Fitting a minibinder to ribosome-binding factor A

A site that mixes greasy, polar and charged groups poses a chemical problem. A binder has to cover the nonpolar patches while offering partners to the polar groups it takes away from water. Ribosome-binding factor A from Gammaproteobacteria presents such a surface, spread over helices, strands and loops. All structures and outcomes here are computed, and none has been confirmed by experiment.

Target sequence: MAQGIDRPRRVGHLIQRQLAEILREELRDEIPGLVSITGVDMSRDLRHATTYVSLIGGNNDGKALIDVLKEHRHSLRSALSRSLNLRFTPEIHFRYDKTIEHGVRLSNLITEANAMRPNDDVDDGA

Starting minibinder, 64 residues: HPLSPEELIREALAHIRELAKRPGVSKEELYFIADEMKEFLKRQGASEEQIREFVREARALIAQ

Predicted starting complex, target first:
Amino acid sequence: MAQGIDRPRRVGHLIQRQLAEILREELRDEIPGLVSITGVDMSRDLRHATTYVSLIGGNNDGKALIDVLKEHRHSLRSALSRSLNLRFTPEIHFRYDKTIEHGVRLSNLITEANAMRPNDDVDDGA
Amino acid sequence: HPLSPEELIREALAHIRELAKRPGVSKEELYFIADEMKEFLKRQGASEEQIREFVREARALIAQ
Repeated sequence: MAQGIDRPRRVGHLIQRQLAEILREELRDEIPGLVSITGVDMSRDLRHATTYVSLIGGNNDGKALIDVLKEHRHSLRSALSRSLNLRFTPEIHFRYDKTIEHGVRLSNLITEANAMRPNDDVDDGA
Repeated sequence: HPLSPEELIREALAHIRELAKRPGVSKEELYFIADEMKEFLKRQGASEEQIREFVREARALIAQ
């Protein structure tokens, strides 16, 4: 009953944890920055895992990130299969998390604007 | 020009803050992500003091 509804969420959390470690170890040299898995949306039939990612400390190039992840998709799925106790491993679909990026960018712009004071008091010593 | 450890910490905390706003994101997920960020900050040259500050602030955001 209620447990059947929770299974996709439990599998999604499992994938998030295992895949985050796999990405860190396998792609550390390929991606400048930290790939953060911000969520995994499991289909109800457990065949598809939509994995949302964002990038910390990189050039904010979501296209390049997704291209690298797609290029390694089979290797990543194989590694995930070996670390999970599921009967079968779902297909992994990568999506860039634009919502997180926009919120982080807005926060950074506000911080930079506050740091740029119009009346910096300088210049008496020169 | 690469970001300084202090700038990376601010970006990492902003990520946690945005994630914590989402319905359905558990505290366990947030703590796991914060631990990944901590390890990354270490590799980027953050001092032990900067790491301790990051952990303290991240835990506060998650526990709210």

The binder begins with its first helix against target I56, I100, G103 and V104. Its second helix reaches target H13, R17, A20, G33, L34 and I56. Every mutation is in the binder, and each mutant is made from and compared with the running best, initially the starting design.

Problem: What do E28->D and E29->Q do together in the second helix?

Solution: They are predicted to stabilize the complex, and this mutant becomes the running best. Position 28 only brushes target R17 with either side chain. Binder Q29 keeps the hydrogen bond that E29 makes to target H13 and adds one to target Q16. An amide can both donate and accept hydrogen bonds, which may explain the gain, though neither mutation is tested alone.

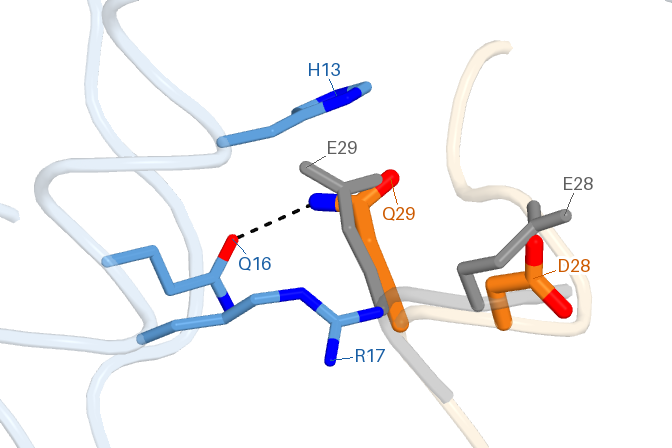
E29->Q and E28->D near target H13, Q16 and R17, with old side chains gray, new ones orange and target residues blue. These views use one predicted model apiece and draw its polar contacts as dashes; the text follows the consensus of the predictions, so the two can differ.

Problem: How does the running best respond to A14->H, Q29->K and F32->Y?

Solution: The result is a large predicted loss, so none is kept. Binder K29 still lies against target H13 but loses the hydrogen bonds to H13 and Q16. Binder Y32 bonds to the backbone of target R17 but leaves A20. Binder H14 trades slight contact with target V104, S107 and N108 for a bond to the E101 backbone. The new bonds apparently fail to repay what is given up.

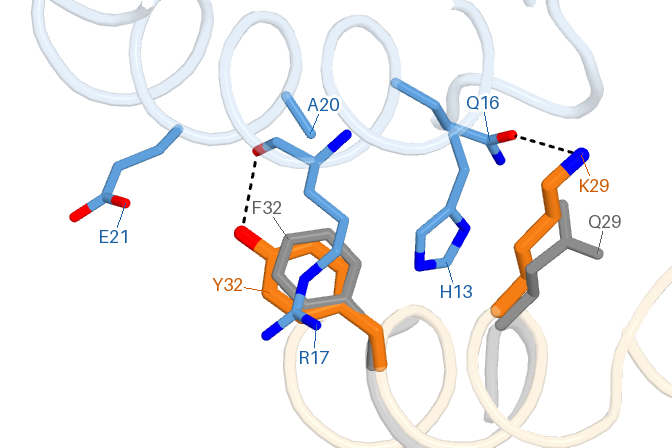
F32->Y and Q29->K beside target H13, Q16, R17, A20 and E21.

Problem: What follows from R22->T, in the loop between the binder's helices?

Solution: This mutation is predicted to destabilize the complex severely and is discarded. Binder R22 forms a salt bridge with target D97 and rests against I100, whereas the short, neutral threonine makes no lasting contact. A new salt bridge between binder E36 and target R24 does not compensate. Arginine's reach and charge both seem to matter here.

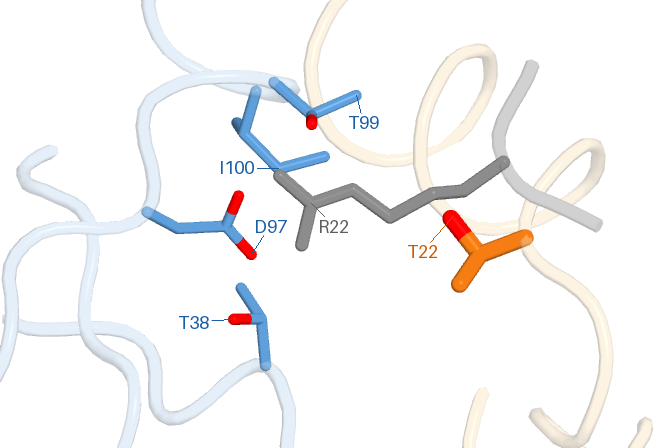
R22->T with target T38, D97, T99 and I100.

Problem: What is the effect of E18->V in the first helix?

Solution: Predicted stability is essentially unchanged, and the running best stands. Binder E18 lies against target G103 and V104, while valine touches I100 instead. The bridge from binder E36 to target R24 also appears. One nonpolar contact seems to substitute for another, with little need for the charge.

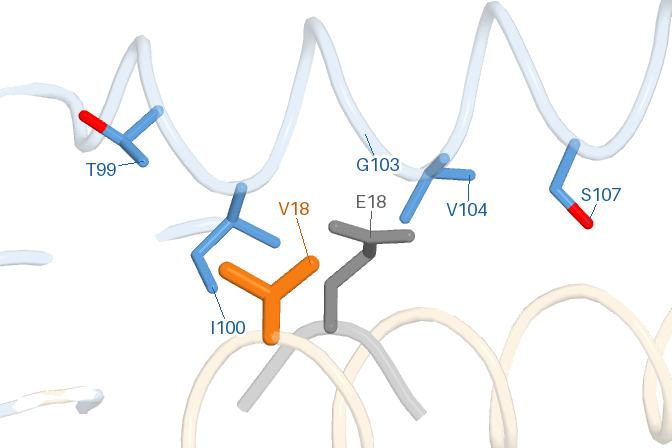
E18->V facing target T99, I100, G103, V104 and S107.

Problem: How does the pair D28->G and F32->L fare?

Solution: It gives a predicted loss and is set aside. The ring of binder F32 covers target R17 and A20, but leucine reaches only R17. Glycine gives up the faint contact of binder D28 with target R17, and it generally makes helices less stable. Either change could be responsible, and a new contact between binder M37 and target L34 does not offset them.

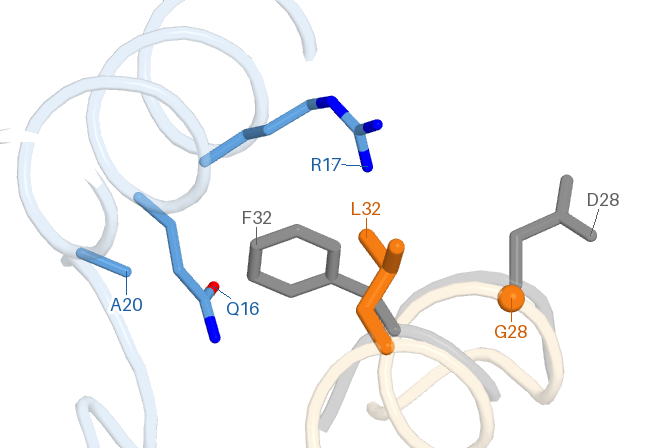
F32->L and D28->G near target Q16, R17 and A20.

Problem: What happens with Q29->E, F32->R and F40->Y?

Solution: The complex is predicted to be destabilized, and all three are dropped. Binder R32 leaves target A20 and brings a positive charge close to target R17, which probably repels it. Binder E29 loses the hydrogen bonds to target H13 and Q16. Binder Y40 covers target G33 and L34 just as phenylalanine does, so it is the least likely cause.

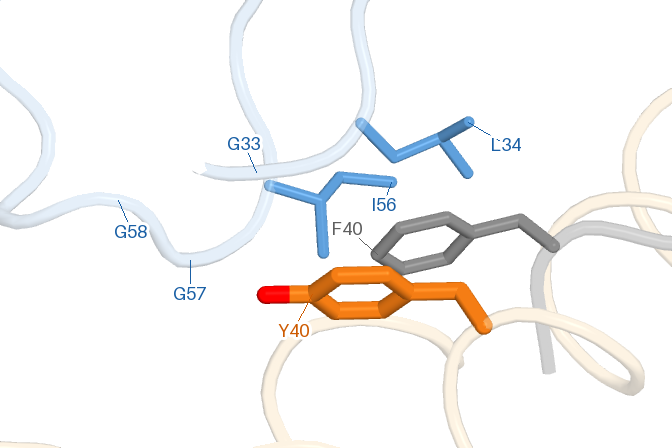
F40->Y with target G33, L34, I56, G57 and G58.

Problem: What do L8->E, E11->T and E36->K do to the complex?

Solution: They bring a large predicted loss and are not retained. The mutant cannot be placed reliably on the target, so its contacts are unknown. In the running best, binder E11 lies along target I56 and hydrogen-bonds to the G57 backbone, while binder L8 and E36 only skim the surface. Losing E11 is a plausible cause, but the contacts cannot settle it.

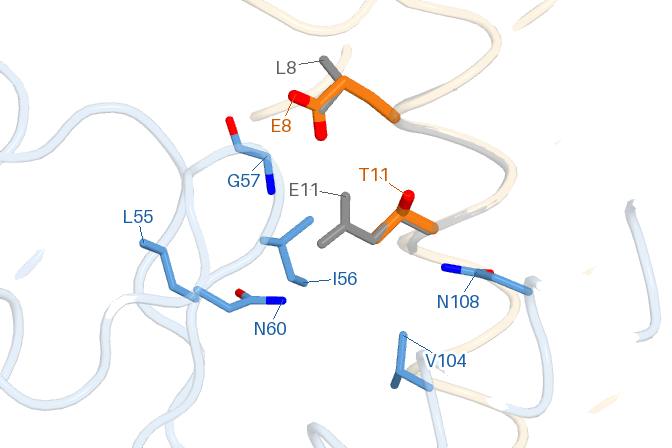
E11->T and L8->E, overlaid on the earlier design's pose, with target L55, I56, G57, N60, V104 and N108.

Problem: Where does combining L19->F with Q29->E lead?

Solution: It leads to a predicted loss, leaving the running best in place. Binder F19 touches target T38 and I100, as leucine does, so the ring finds no new partner. Binder E29 again lacks the hydrogen bonds to target H13 and Q16. This repetition suggests that glutamine suits the spot better, although the ring's bulk may also carry a cost.

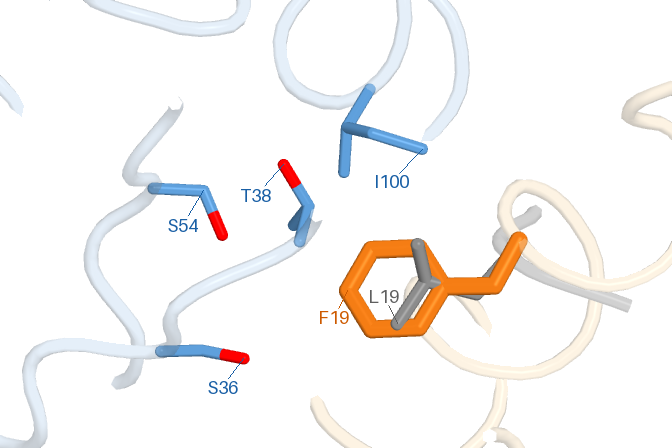
L19->F among target S36, T38, S54 and I100.

Problem: What does M37->Y do opposite the target's strands?

Solution: Tyrosine is predicted to stabilize the complex and enters the running best. Binder M37 touches only target I56. Y37 spans target L34, S36 and I56 and hydrogen-bonds to S36, while binder F40 now reaches I56 too. A ring bearing a hydroxyl seems well matched to a patch where a serine sits among greasy side chains.

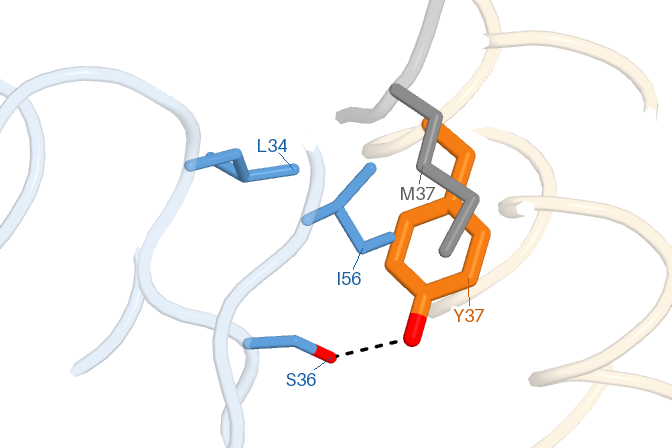
M37->Y over target L34, S36 and I56.

Problem: What comes of L3->P, A12->S and E18->V together?

Solution: A predicted gain carries all three into the running best. Binder P3, in the opening loop, settles against target G57, which leucine only grazes. Position 12 stays marginal to target I56, and V18 touches target I100 and G103, as E18 does in the design it replaces. Since E18->V alone was neutral earlier, the compact, rigid proline is a reasonable candidate for the gain, but it is not isolated.

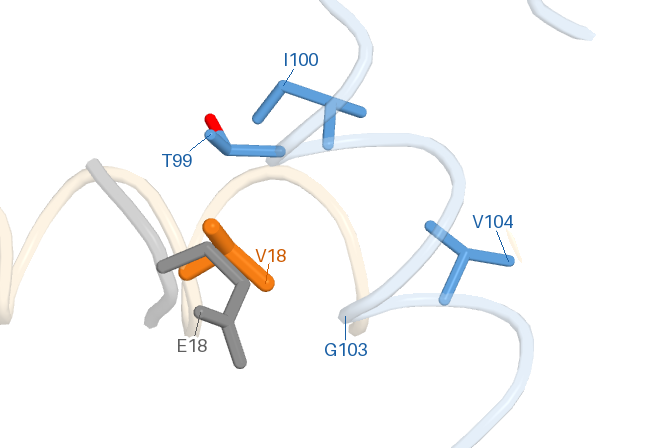
E18->V with target T99, I100, G103 and V104.

Problem: How do L8->V and Y37->Q affect the interface?

Solution: The pair is predicted to destabilize the complex and is not adopted. Position 8 remains at the fringe of target I56 and G57. Binder Q37 keeps contact with target I56 but loses L34 and S36, including the hydrogen bond. A polar tip without the broad ring is probably not enough.

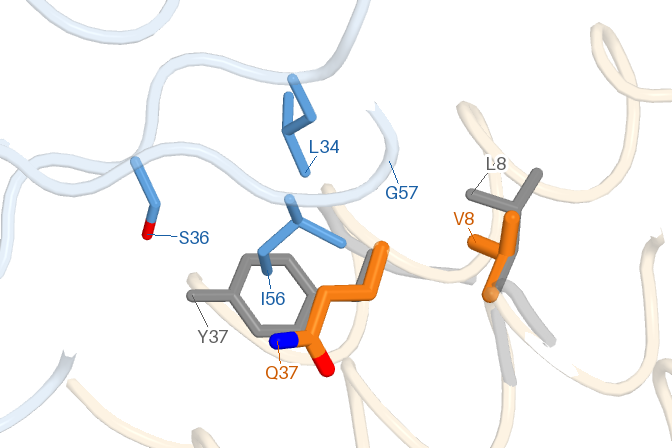
Y37->Q and L8->V near target L34, S36, I56 and G57.

Problem: What is the outcome of E36->L with Y37->S?

Solution: The outcome is a predicted loss, and neither is kept. Binder S37 has a hydroxyl but scarcely reaches target L34 and I56. Binder F40 also loses target I56, binder P3 leaves target G57, and binder R43 nears the like-charged target R28. New contacts, including binder L36 against target R24 and a hydrogen bond from binder H15 to target S36, apparently cannot make up the difference.

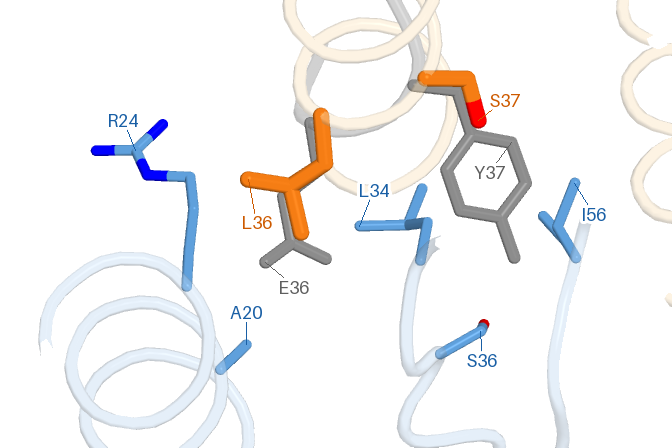
Y37->S and E36->L with target A20, R24, L34, S36 and I56.

Problem: What does S12->Y do in the first helix?

Solution: It is predicted to destabilize the complex greatly, so serine stays. Binder Y12 does make fuller contact with target I56. However, binder F40 loses that same residue, binder A14 loses target V104, and binder R43 approaches target R28. The large ring probably crowds a space that its neighbours already use, shifting the fit.

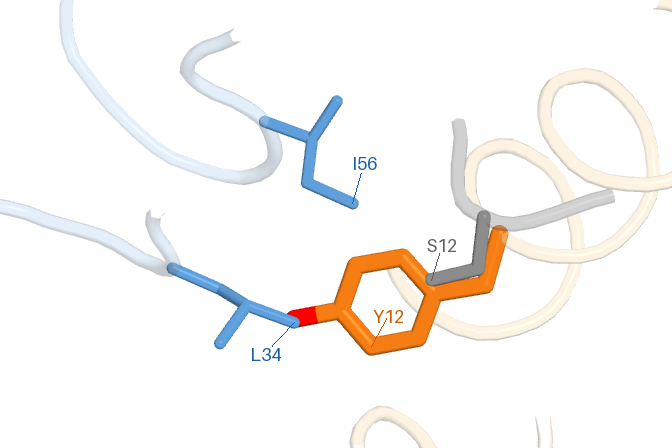
S12->Y beside target L34 and I56.

Problem: How does a mutant carrying H15->F and F40->G behave?

Solution: It suffers a large predicted loss and is discarded. Binder F15 still touches target I56 and I100 and adds T38, but it cannot form histidine's hydrogen bond to S54 and no longer meets V104. Glycine at 40 removes the ring covering target G33, L34 and I56. Both changes look costly, and their shares cannot be separated.

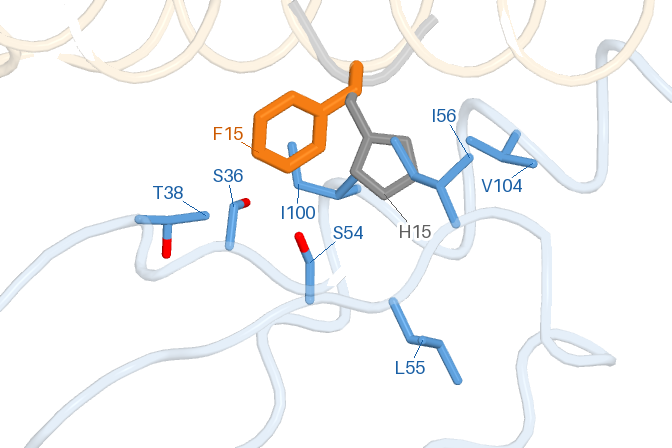
H15->F among target S36, T38, S54, L55, I56, I100 and V104.

Problem: What do the binder mutations R17->D, L19->F and Q29->R produce?

Solution: They produce a large predicted loss, and the running best is unchanged. Binder R17 hydrogen-bonds to target S107, whereas the shorter aspartate holds no partner. Binder F19 keeps target T38 but loses I100, and binder P3 slips off target G57. Binder R29 preserves hydrogen bonds to target H13 and Q16, so the cause may lie mainly in the first helix.

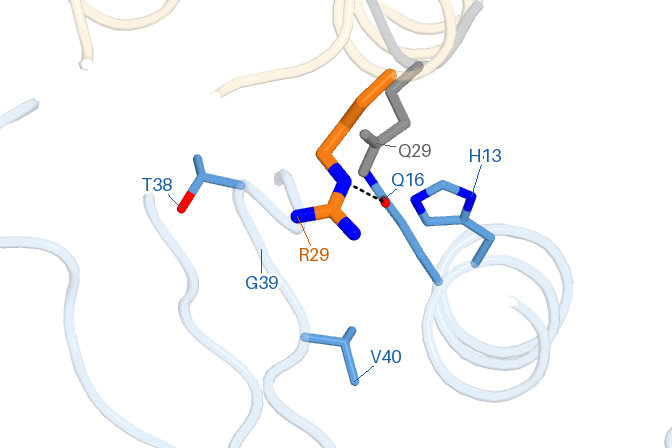
Q29->R with target H13, Q16, T38, G39 and V40.

Problem: What results from L19->Q and Y37->I?

Solution: Together they are predicted to destabilize the complex, and both are dropped. Binder Q19 retains target T38 and I100 and adds a hydrogen bond to the T38 backbone. Binder I37 touches only target I56, giving up L34 and S36. Elsewhere, binder F40 loses target I56, binder H15 loses target V104, and binder Q29 loses its bond to target H13. Nonpolar bulk alone seems a poor substitute for tyrosine, though Q19 may contribute.

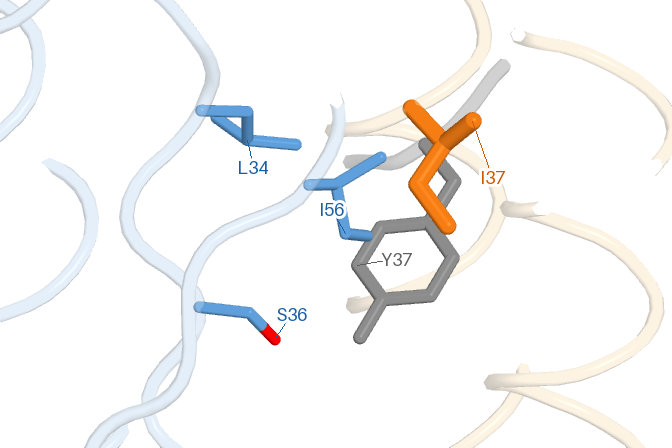
Y37->I over target L34, S36 and I56.

The overall best carries L3->P, A12->S, E18->V, E28->D, E29->Q and M37->Y. It shows a large predicted gain over the start, and its interface is modelled with confidence.

Final sequence: HPPSPEELIRESLAHIRVLAKRPGVSKDQLYFIADEYKEFLKRQGASEEQIREFVREARALIAQ

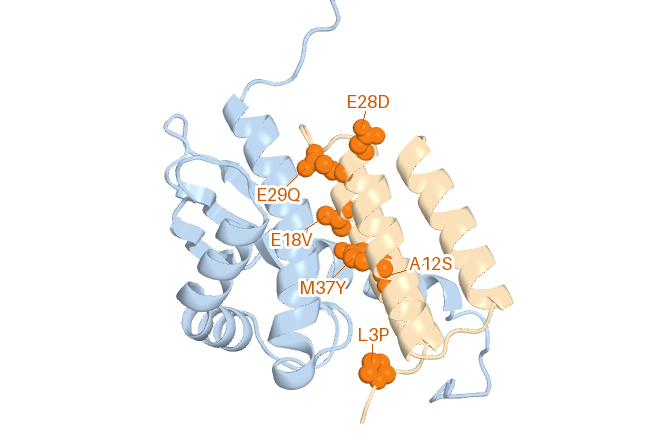
The whole final complex, with the target pale blue, the binder pale orange and side chains that differ from the start as orange spheres.

For this target, the predictions favor aromatic cover of the patch around target L34 and I56. Binder Y37 supplies a ring and a hydrogen bond to target S36, with binder F40 alongside. Binder E11 and P3 meet target G57, while binder H15 pairs a bond to target S54 with nonpolar contact.

Around target I100, the predictions favor leucine at binder position 19 and accept valine or glutamate at 18. Long, positive side chains at binder positions 22 and 17 reach target D97 and S107. On the other flank, the preferred arrangement is an amide at binder position 29 for target H13 and Q16, and phenylalanine at 32 over target R17 and A20.

The predictions argue against a bulky ring at binder position 12 and against shortening R22. With less certainty, since the mutations come in groups, they disfavor removing the rings at 32, 37 or 40 and placing a positive charge beside target R17. A new contact is a poor bargain when it displaces existing ones.